Student: The target is a DUF6378 domain-containing protein from Pseudomonadaceae.

Target sequence: MRAPDFLKAGLGHMQDRAVTYDKPQGERSMGMTVALANVLLAEKLREPLSEEDGWNFMELLKLVRSKQGEFKADNYEDRAAYAGLAGEAAFDERGPKAADQDCIFIEAAPPAGGRS

Starting nanobody, numbered sequentially like the target: QVQLVESGGGSVQAGGSLRLSCAASGNTDSIFISGWFRQAPGKEREGVAALLVSKQKVYYADSVKGRFTVSLDNAKNTVYLQMNSLKPEDTALYYCAALADDDDDEDDPGYFSGYWGQGTQVTVSA

Backbone model:
């Protein structure tokens, strides 16, 4: 396998897991995981965990696992997917939001690929 | 897979009581945490209570502690939220949620399946 192959497989894993675990309208299952963790751990946390924190934890888990045992390609493929998902969560939380105010939403009809 | 169905929502006056139900079906043995969330108009969704199934321990948000009680009927795979001393600020769409570890063959430790119910409206008038 070459470097692009790991990134491509990571994208495939993310998409397959989205069909299985996530809501079609874009809510990731990590959102629920973190939301429940924040209820359970409220007295131990100085501030609530973010969805980004959840994806970063999963990336760390795969990093640690990549140093154990035999080579497994999914340890690296999944890290690529988790980094992307962490970036999406960070963008949704603290990315540029005001830039959308200049967008024209006339006929923002669903595009052909917008099915949930 | 797990399916969750909520019921028991409705309208009550302040000081009243309601009991919400969340019936689970499918691979319910894989559920290790369940919980209740609510979302009021114009507010973010907030956690109300969480049940850690293996220890049968319930955690409550401070805003509902002492007024709300979670119970579990294992025979019916149903979690209840008993809401007493209801206040207008308890008005919200209430969701039940469950996390399941139904992926015992994959090399993805700690990756869980999240399931939401459809939501049930609770309205508390002054």

All structures and outcomes here are computed predictions, not measurements.

How does G35I+L99P+D103E in the binder fare?

Tutor: The binder's L99, in CDR3, rests against target M32, T33 and L36, while G35 grazes target L36 and D103 grazes target Y21. This candidate scores far below the start and is dropped. It yields no reliable pose, so contacts cannot tell us which change is responsible.

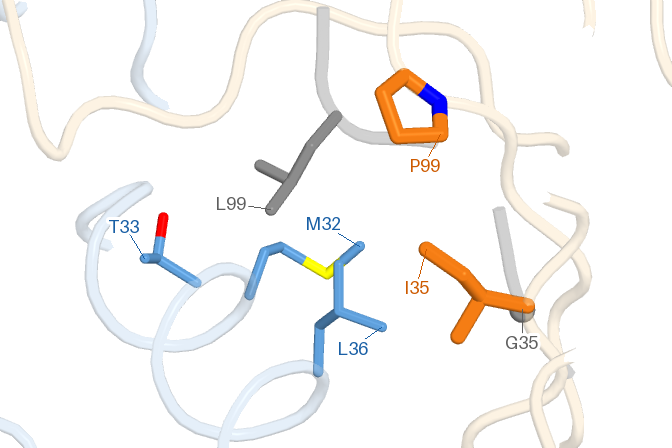
Binder changes L99P and G35I are shown by target M32, T33 and L36, with old side chains gray, new ones orange and target residues blue. Only one of the repeated predictions is pictured each time, with dashes for its possible hydrogen bonds; the text goes by what most predictions agree on, which may be fewer bonds.

Student: What about Y59G?

Tutor: Y59, in CDR2, lies against target V39 and L40. Glycine scores above the start, making this the best design so far. G59 hardly reaches those residues, but binder L52 now meets L40. Removing the ring may let the loop settle against this hydrophobic patch.

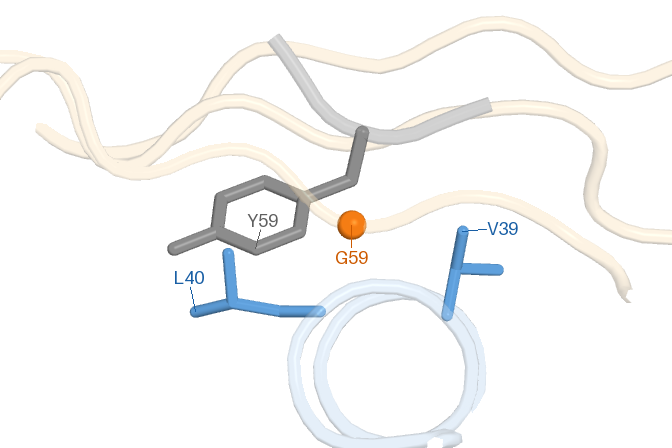
Y59G is shown beside target V39 and L40.

Student: With Y59G in place, what does P109D do?

Tutor: P109, in CDR3, touches target M58, L61 and K62, and its backbone hydrogen-bonds to Y82. The candidate scores about level with the best design so far, so proline stays. Aspartate keeps the backbone bond and forms a salt bridge with target R17, perhaps offsetting the lost packing.

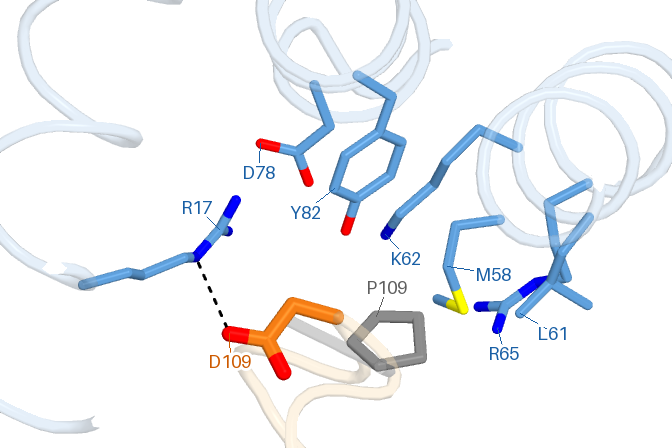
P109D appears among target R17, M58, L61, K62 and Y82.

Student: And A97Y?

Tutor: A97, at the base of CDR3, only brushes target M32. Tyrosine scores far below the best design so far. The ring reaches target M32 and L36, but binder L99 loses M32, and P109 loses target K62 and Y82. The added bulk probably displaces the loop.

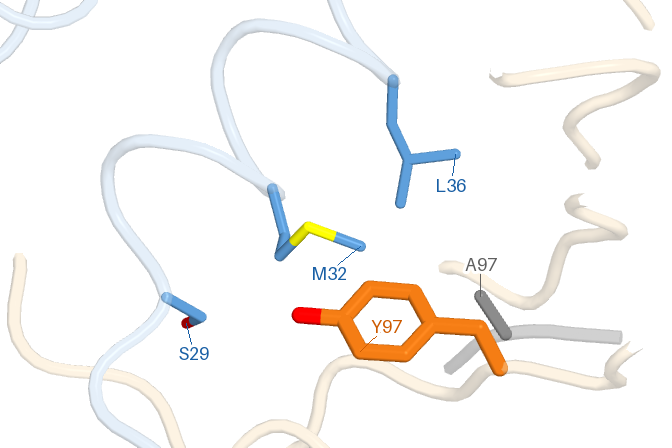
A97Y is drawn with target S29, M32 and L36.

Student: What happens with L99S?

Tutor: This replaces the leucine lying on target M32, T33 and L36. The result is essentially a tie, and leucine is retained. Serine hydrogen-bonds to T33, while binder I33 and K57 gain contact with target L40. These gains may compensate for the missing hydrophobic side chain.

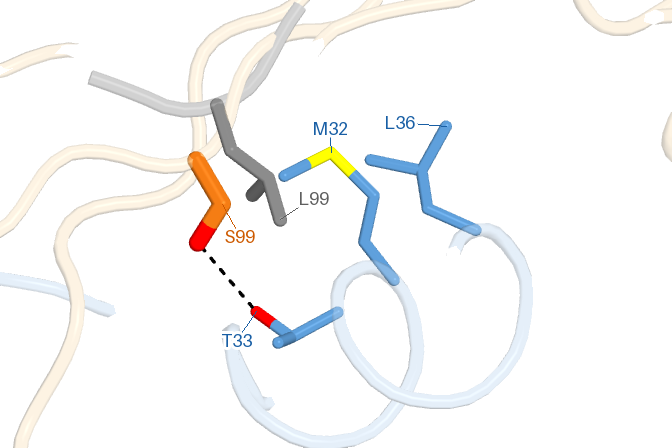
L99S is shown facing target M32, T33 and L36.

Student: How about D107W+F112W?

Tutor: Both are in CDR3. D107 has a salt bridge to target K72 and a backbone bond to K62, and lies against the similarly charged D74. F112 touches target T33. The pair scores about even with the best design so far and is not kept. W107 meets target L61 and makes a backbone bond to R65, while W112 keeps T33 and adds one to S29. Binder P109 loses some packing, so the exchanges may cancel.

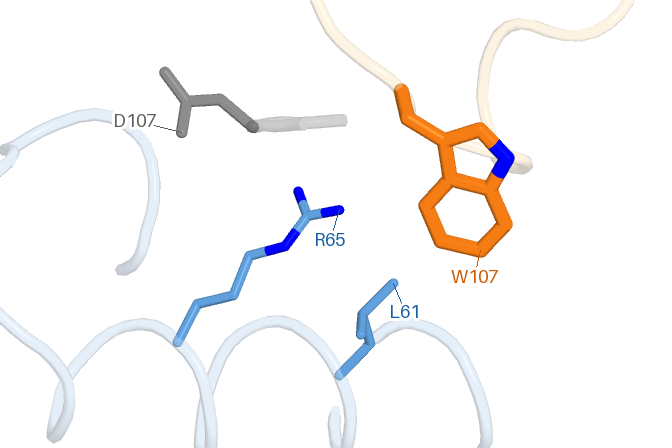
D107W is shown near target L61 and R65, with the old binder laid onto the new pose.

Student: What comes of G59Y+F112A?

Tutor: G59 skims target V39 and L40, and F112 leans on target T33. This candidate scores below the best design so far. Tyrosine again covers V39 and L40, and binder L52 loses L40. A112 exchanges T33 contact for a backbone bond to target S29. That fits the earlier preference for glycine, though either change could contribute.

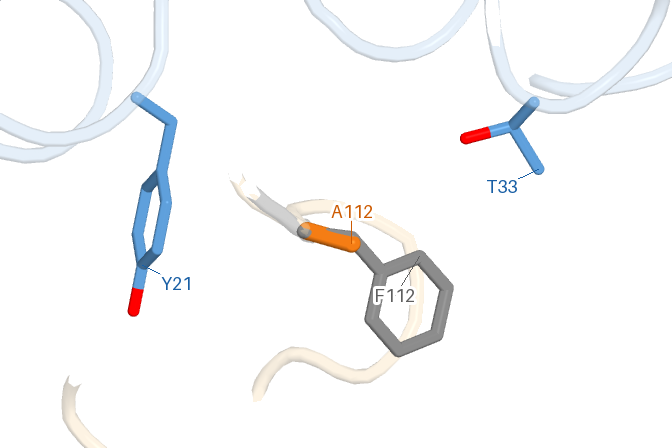
F112A is drawn beside target Y21 and T33.

Student: And S34T+Y111L?

Tutor: S34, in CDR1, grazes target L36. Y111, in CDR3, sits among target R17, Y21, W55 and Y82. The score hardly moves, and neither change is adopted. T34 has no stable contact, while L111 keeps R17, Y21 and W55 and swaps Y82 for M58. Leucine seems an adequate hydrophobic substitute in this setting.

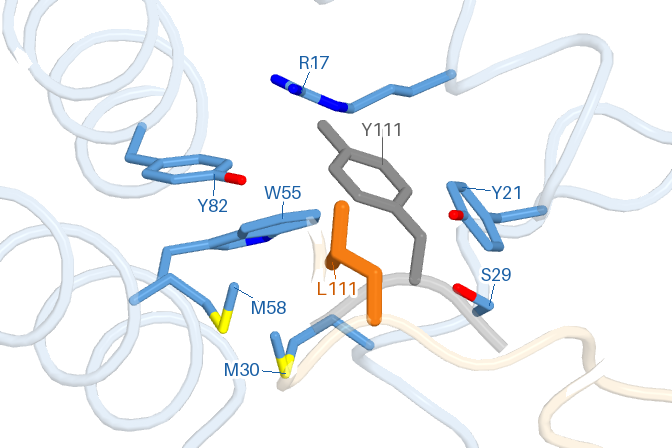
Y111L appears among target R17, Y21, W55, M58 and Y82.

Student: What does L99Y do?

Tutor: Again the leucine on target M32, T33 and L36 is replaced. Tyrosine scores far below the best design so far, with no dependable pose. Since serine is tolerated, the likeliest explanation is a lack of room for a large ring.

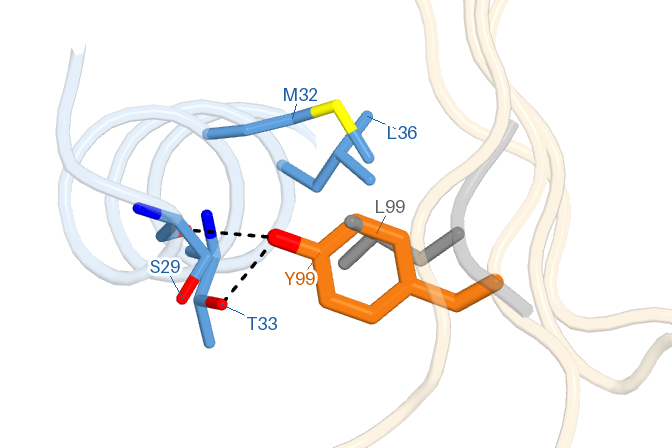
L99Y is shown with target S29, M32, T33 and L36.

Student: How does G59E+L99R+D107N fare?

Tutor: G59 lightly touches target V39 and L40, L99 covers target M32, T33 and L36, and D107 meets target K62, K72 and D74. Together the changes score far below the best design so far. The binder shifts, and its I33 and F37 leave target L36. E59 touches L40, N107 keeps only the K62 backbone bond, and R99 finds no steady partner. A long, charged arginine may suit that largely hydrophobic patch poorly, but its effect is not isolated.

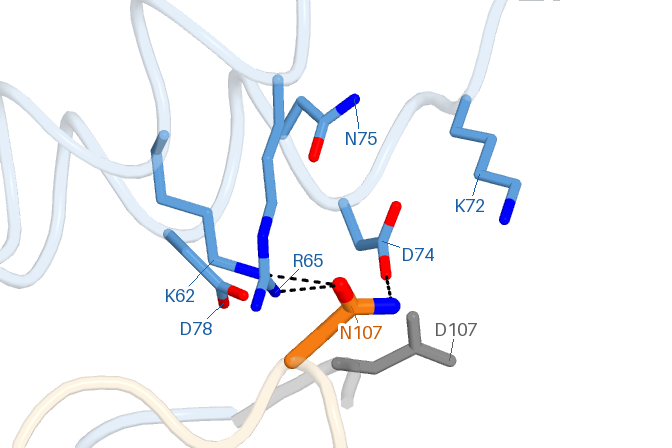
D107N is drawn near target K62, R65, K72 and D74.

Student: What about G59T?

Tutor: Glycine makes only glancing contact with target V39 and L40. Threonine scores below it, so G59 stays. T59 packs against both residues, and the contacts alone do not explain the drop. As with tyrosine, a side chain here may hinder a close fit.

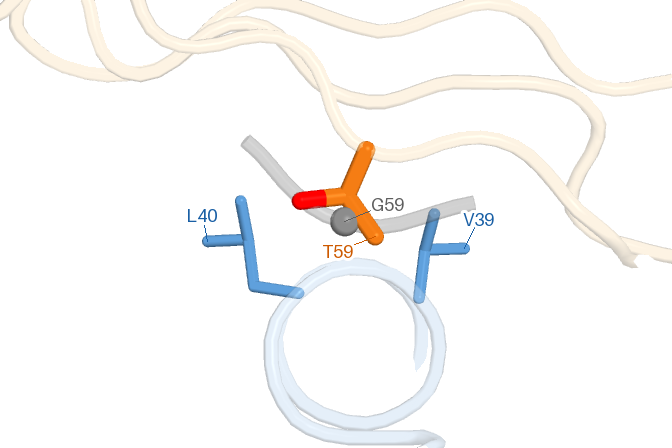
G59T is shown next to target V39 and L40.

Student: And Y111W+S113Y?

Tutor: Y111 contacts target R17, Y21, W55 and Y82, while its CDR3 neighbor S113 just reaches Y21. This candidate scores above the best design so far and takes its place. W111 keeps R17, Y21 and W55, loses Y82, and adds target S29 and L85. Y113 lies against target T20 and Y21. The larger rings probably cover this surface more fully, although neither can be credited alone.

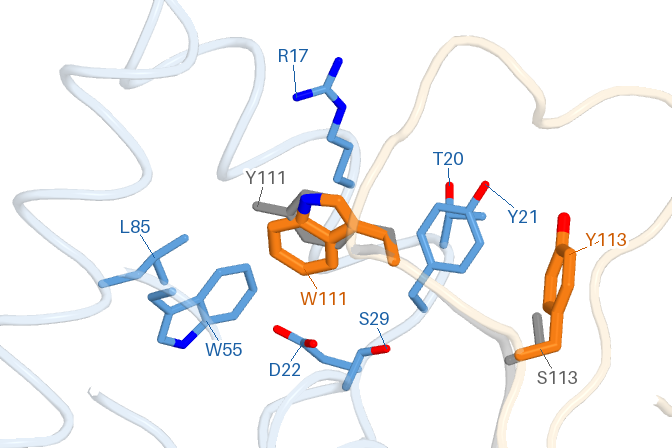
Y111W and S113Y appear with target R17, T20, Y21, S29, W55 and L85.

Student: From there, what does A50Y+G59L+W111Y do?

Tutor: A50, in CDR2, sits on target V39 and L40, which G59 grazes. W111 touches target R17, Y21, S29, W55 and L85. The candidate scores far below the best design so far and gives no trustworthy pose. Crowding at V39 and L40 is plausible, as is a cost from losing tryptophan, but there are no contacts to check.

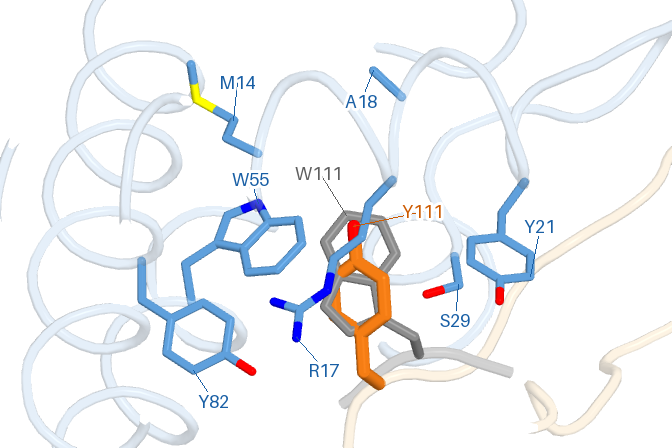
W111Y is drawn among target R17, Y21, S29, W55 and Y82.

Student: What happens with K55T+Q56E+P109D?

Tutor: K55 and Q56, in CDR2, have no lasting target contact. P109 now touches target M58 and makes a backbone bond to Y82. The trio scores above the best design so far, and all are carried forward. T55 and E56 still lack partners. D109 keeps the Y82 bond and forms salt bridges with target K62 and R65, despite the nearby D78. Those bridges may explain the gain, but P109D alone was neutral earlier, so the surrounding sequence or the CDR2 changes may matter.

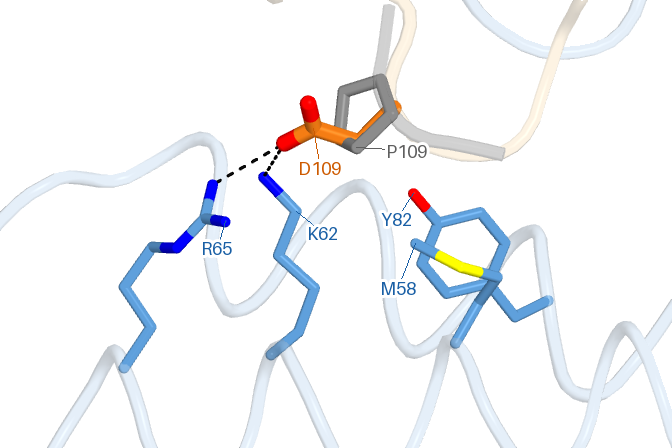
P109D is shown with target M58, K62, R65 and Y82.

Student: How about G110M+W111I?

Tutor: G110, in CDR3, brushes target M30, W55 and M58. W111 nestles among target R17, A18, Y21, S29, W55 and L85. This pair scores far below the best design so far. M110 gains target M58 and L61, but I111 holds only R17 and Y21, and binder D109 loses its bond to Y82. Both losing the ring and replacing a flexible glycine could disturb the loop.

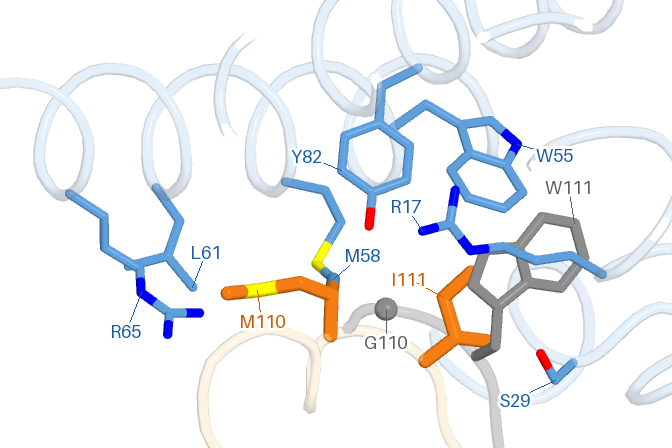
W111I and G110M appear near target R17, S29, W55, M58 and L61.

Student: And T55V?

Tutor: The binder's T55 has no steady contact with the target. Valine scores about the same, so threonine remains. V55 finds no partner either, which probably explains why this similarly sized replacement matters so little.

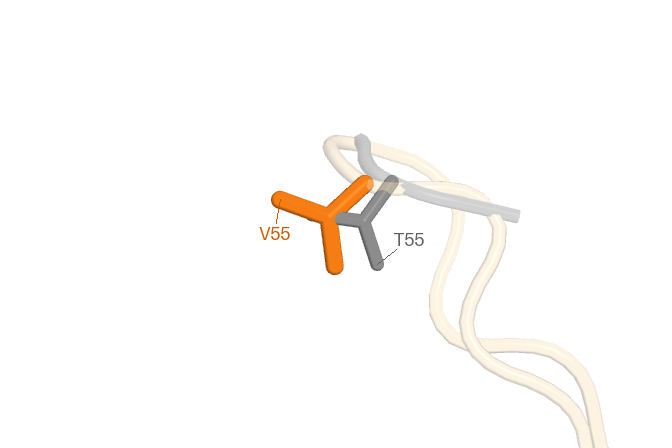
T55V is shown with no target residue close enough to draw.

Student: What does D109N do?

Tutor: D109 pairs with target K62 and R65 and bonds through its backbone to Y82. Asparagine scores far below the best design so far. It preserves the backbone bond but loses both salt bridges, and binder D107 and D108 lose contacts with target R17. With shape nearly unchanged, charge appears to be what matters. The uncharged proline may have managed earlier through packing and rigidity that asparagine lacks.

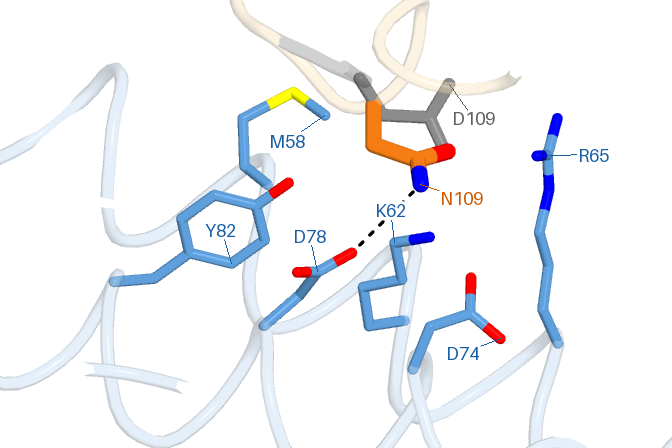
D109N is drawn beside target K62, R65, D78 and Y82.

Student: What about K57V+W111M?

Tutor: K57, in CDR2, lies near another positive charge, target K44. W111 contacts target R17, A18, Y21, S29, W55 and L85. The candidate scores far below the best design so far. V57 merely grazes target L40, M111 retains only R17, Y21 and W55, and binder D108 loses its salt bridge to R17. Losing the broad ring probably outweighs any relief from repulsion, though the changes are not separated.

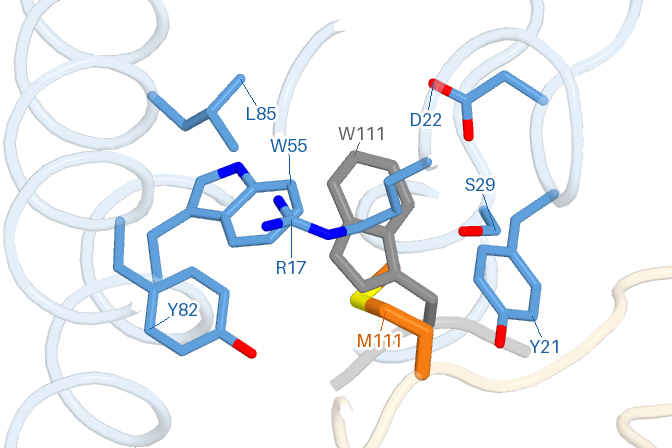
W111M is shown among target R17, Y21, S29, W55 and L85.

Student: Which design is best overall?

Tutor: The one carrying K55T+Q56E+Y59G+P109D+Y111W+S113Y. It scores far above the start, and its interface is predicted with confidence.

Final sequence: QVQLVESGGGSVQAGGSLRLSCAASGNTDSIFISGWFRQAPGKEREGVAALLVSTEKVGYADSVKGRFTVSLDNAKNTVYLQMNSLKPEDTALYYCAALADDDDDEDDDGWFYGYWGQGTQVTVSA

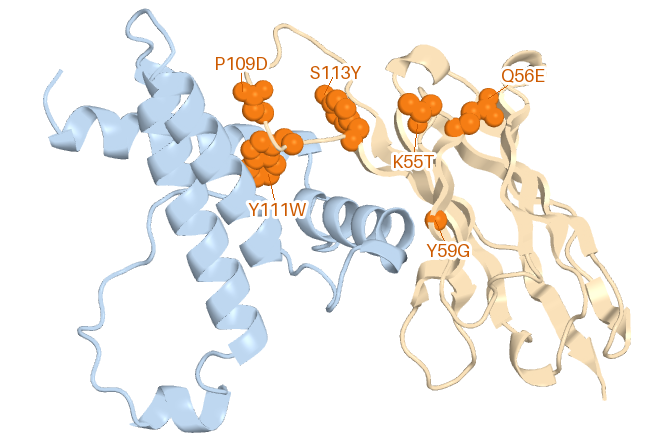
The whole final complex shows the target in pale blue and the binder in pale orange, with side chains that differ from the start as orange spheres.

Student: So what does this target want from a binder?

Tutor: The predictions favor a CDR3 that combines large aromatics with acidic residues. W111 fills the surface around target R17, Y21, W55 and L85, with Y113 alongside on T20 and Y21. D108 pairs with target R17, and D109 with target K62 and R65.

They also favor hydrophobic coverage of the target helix from M32 to L40, supplied by binder I33, F37, A50, L52 and L99, with glycine at 59 and alanine at 97 apparently leaving room for a close fit. In the framework, K65 pairs with target E43, and W116 meets target E27 and M32.

The predictions argue against bulky rings at binder positions 97 and 99, threonine or tyrosine at 59, and swapping D109 for its neutral amide. They also discourage shrinking W111, though that evidence comes only from combined changes.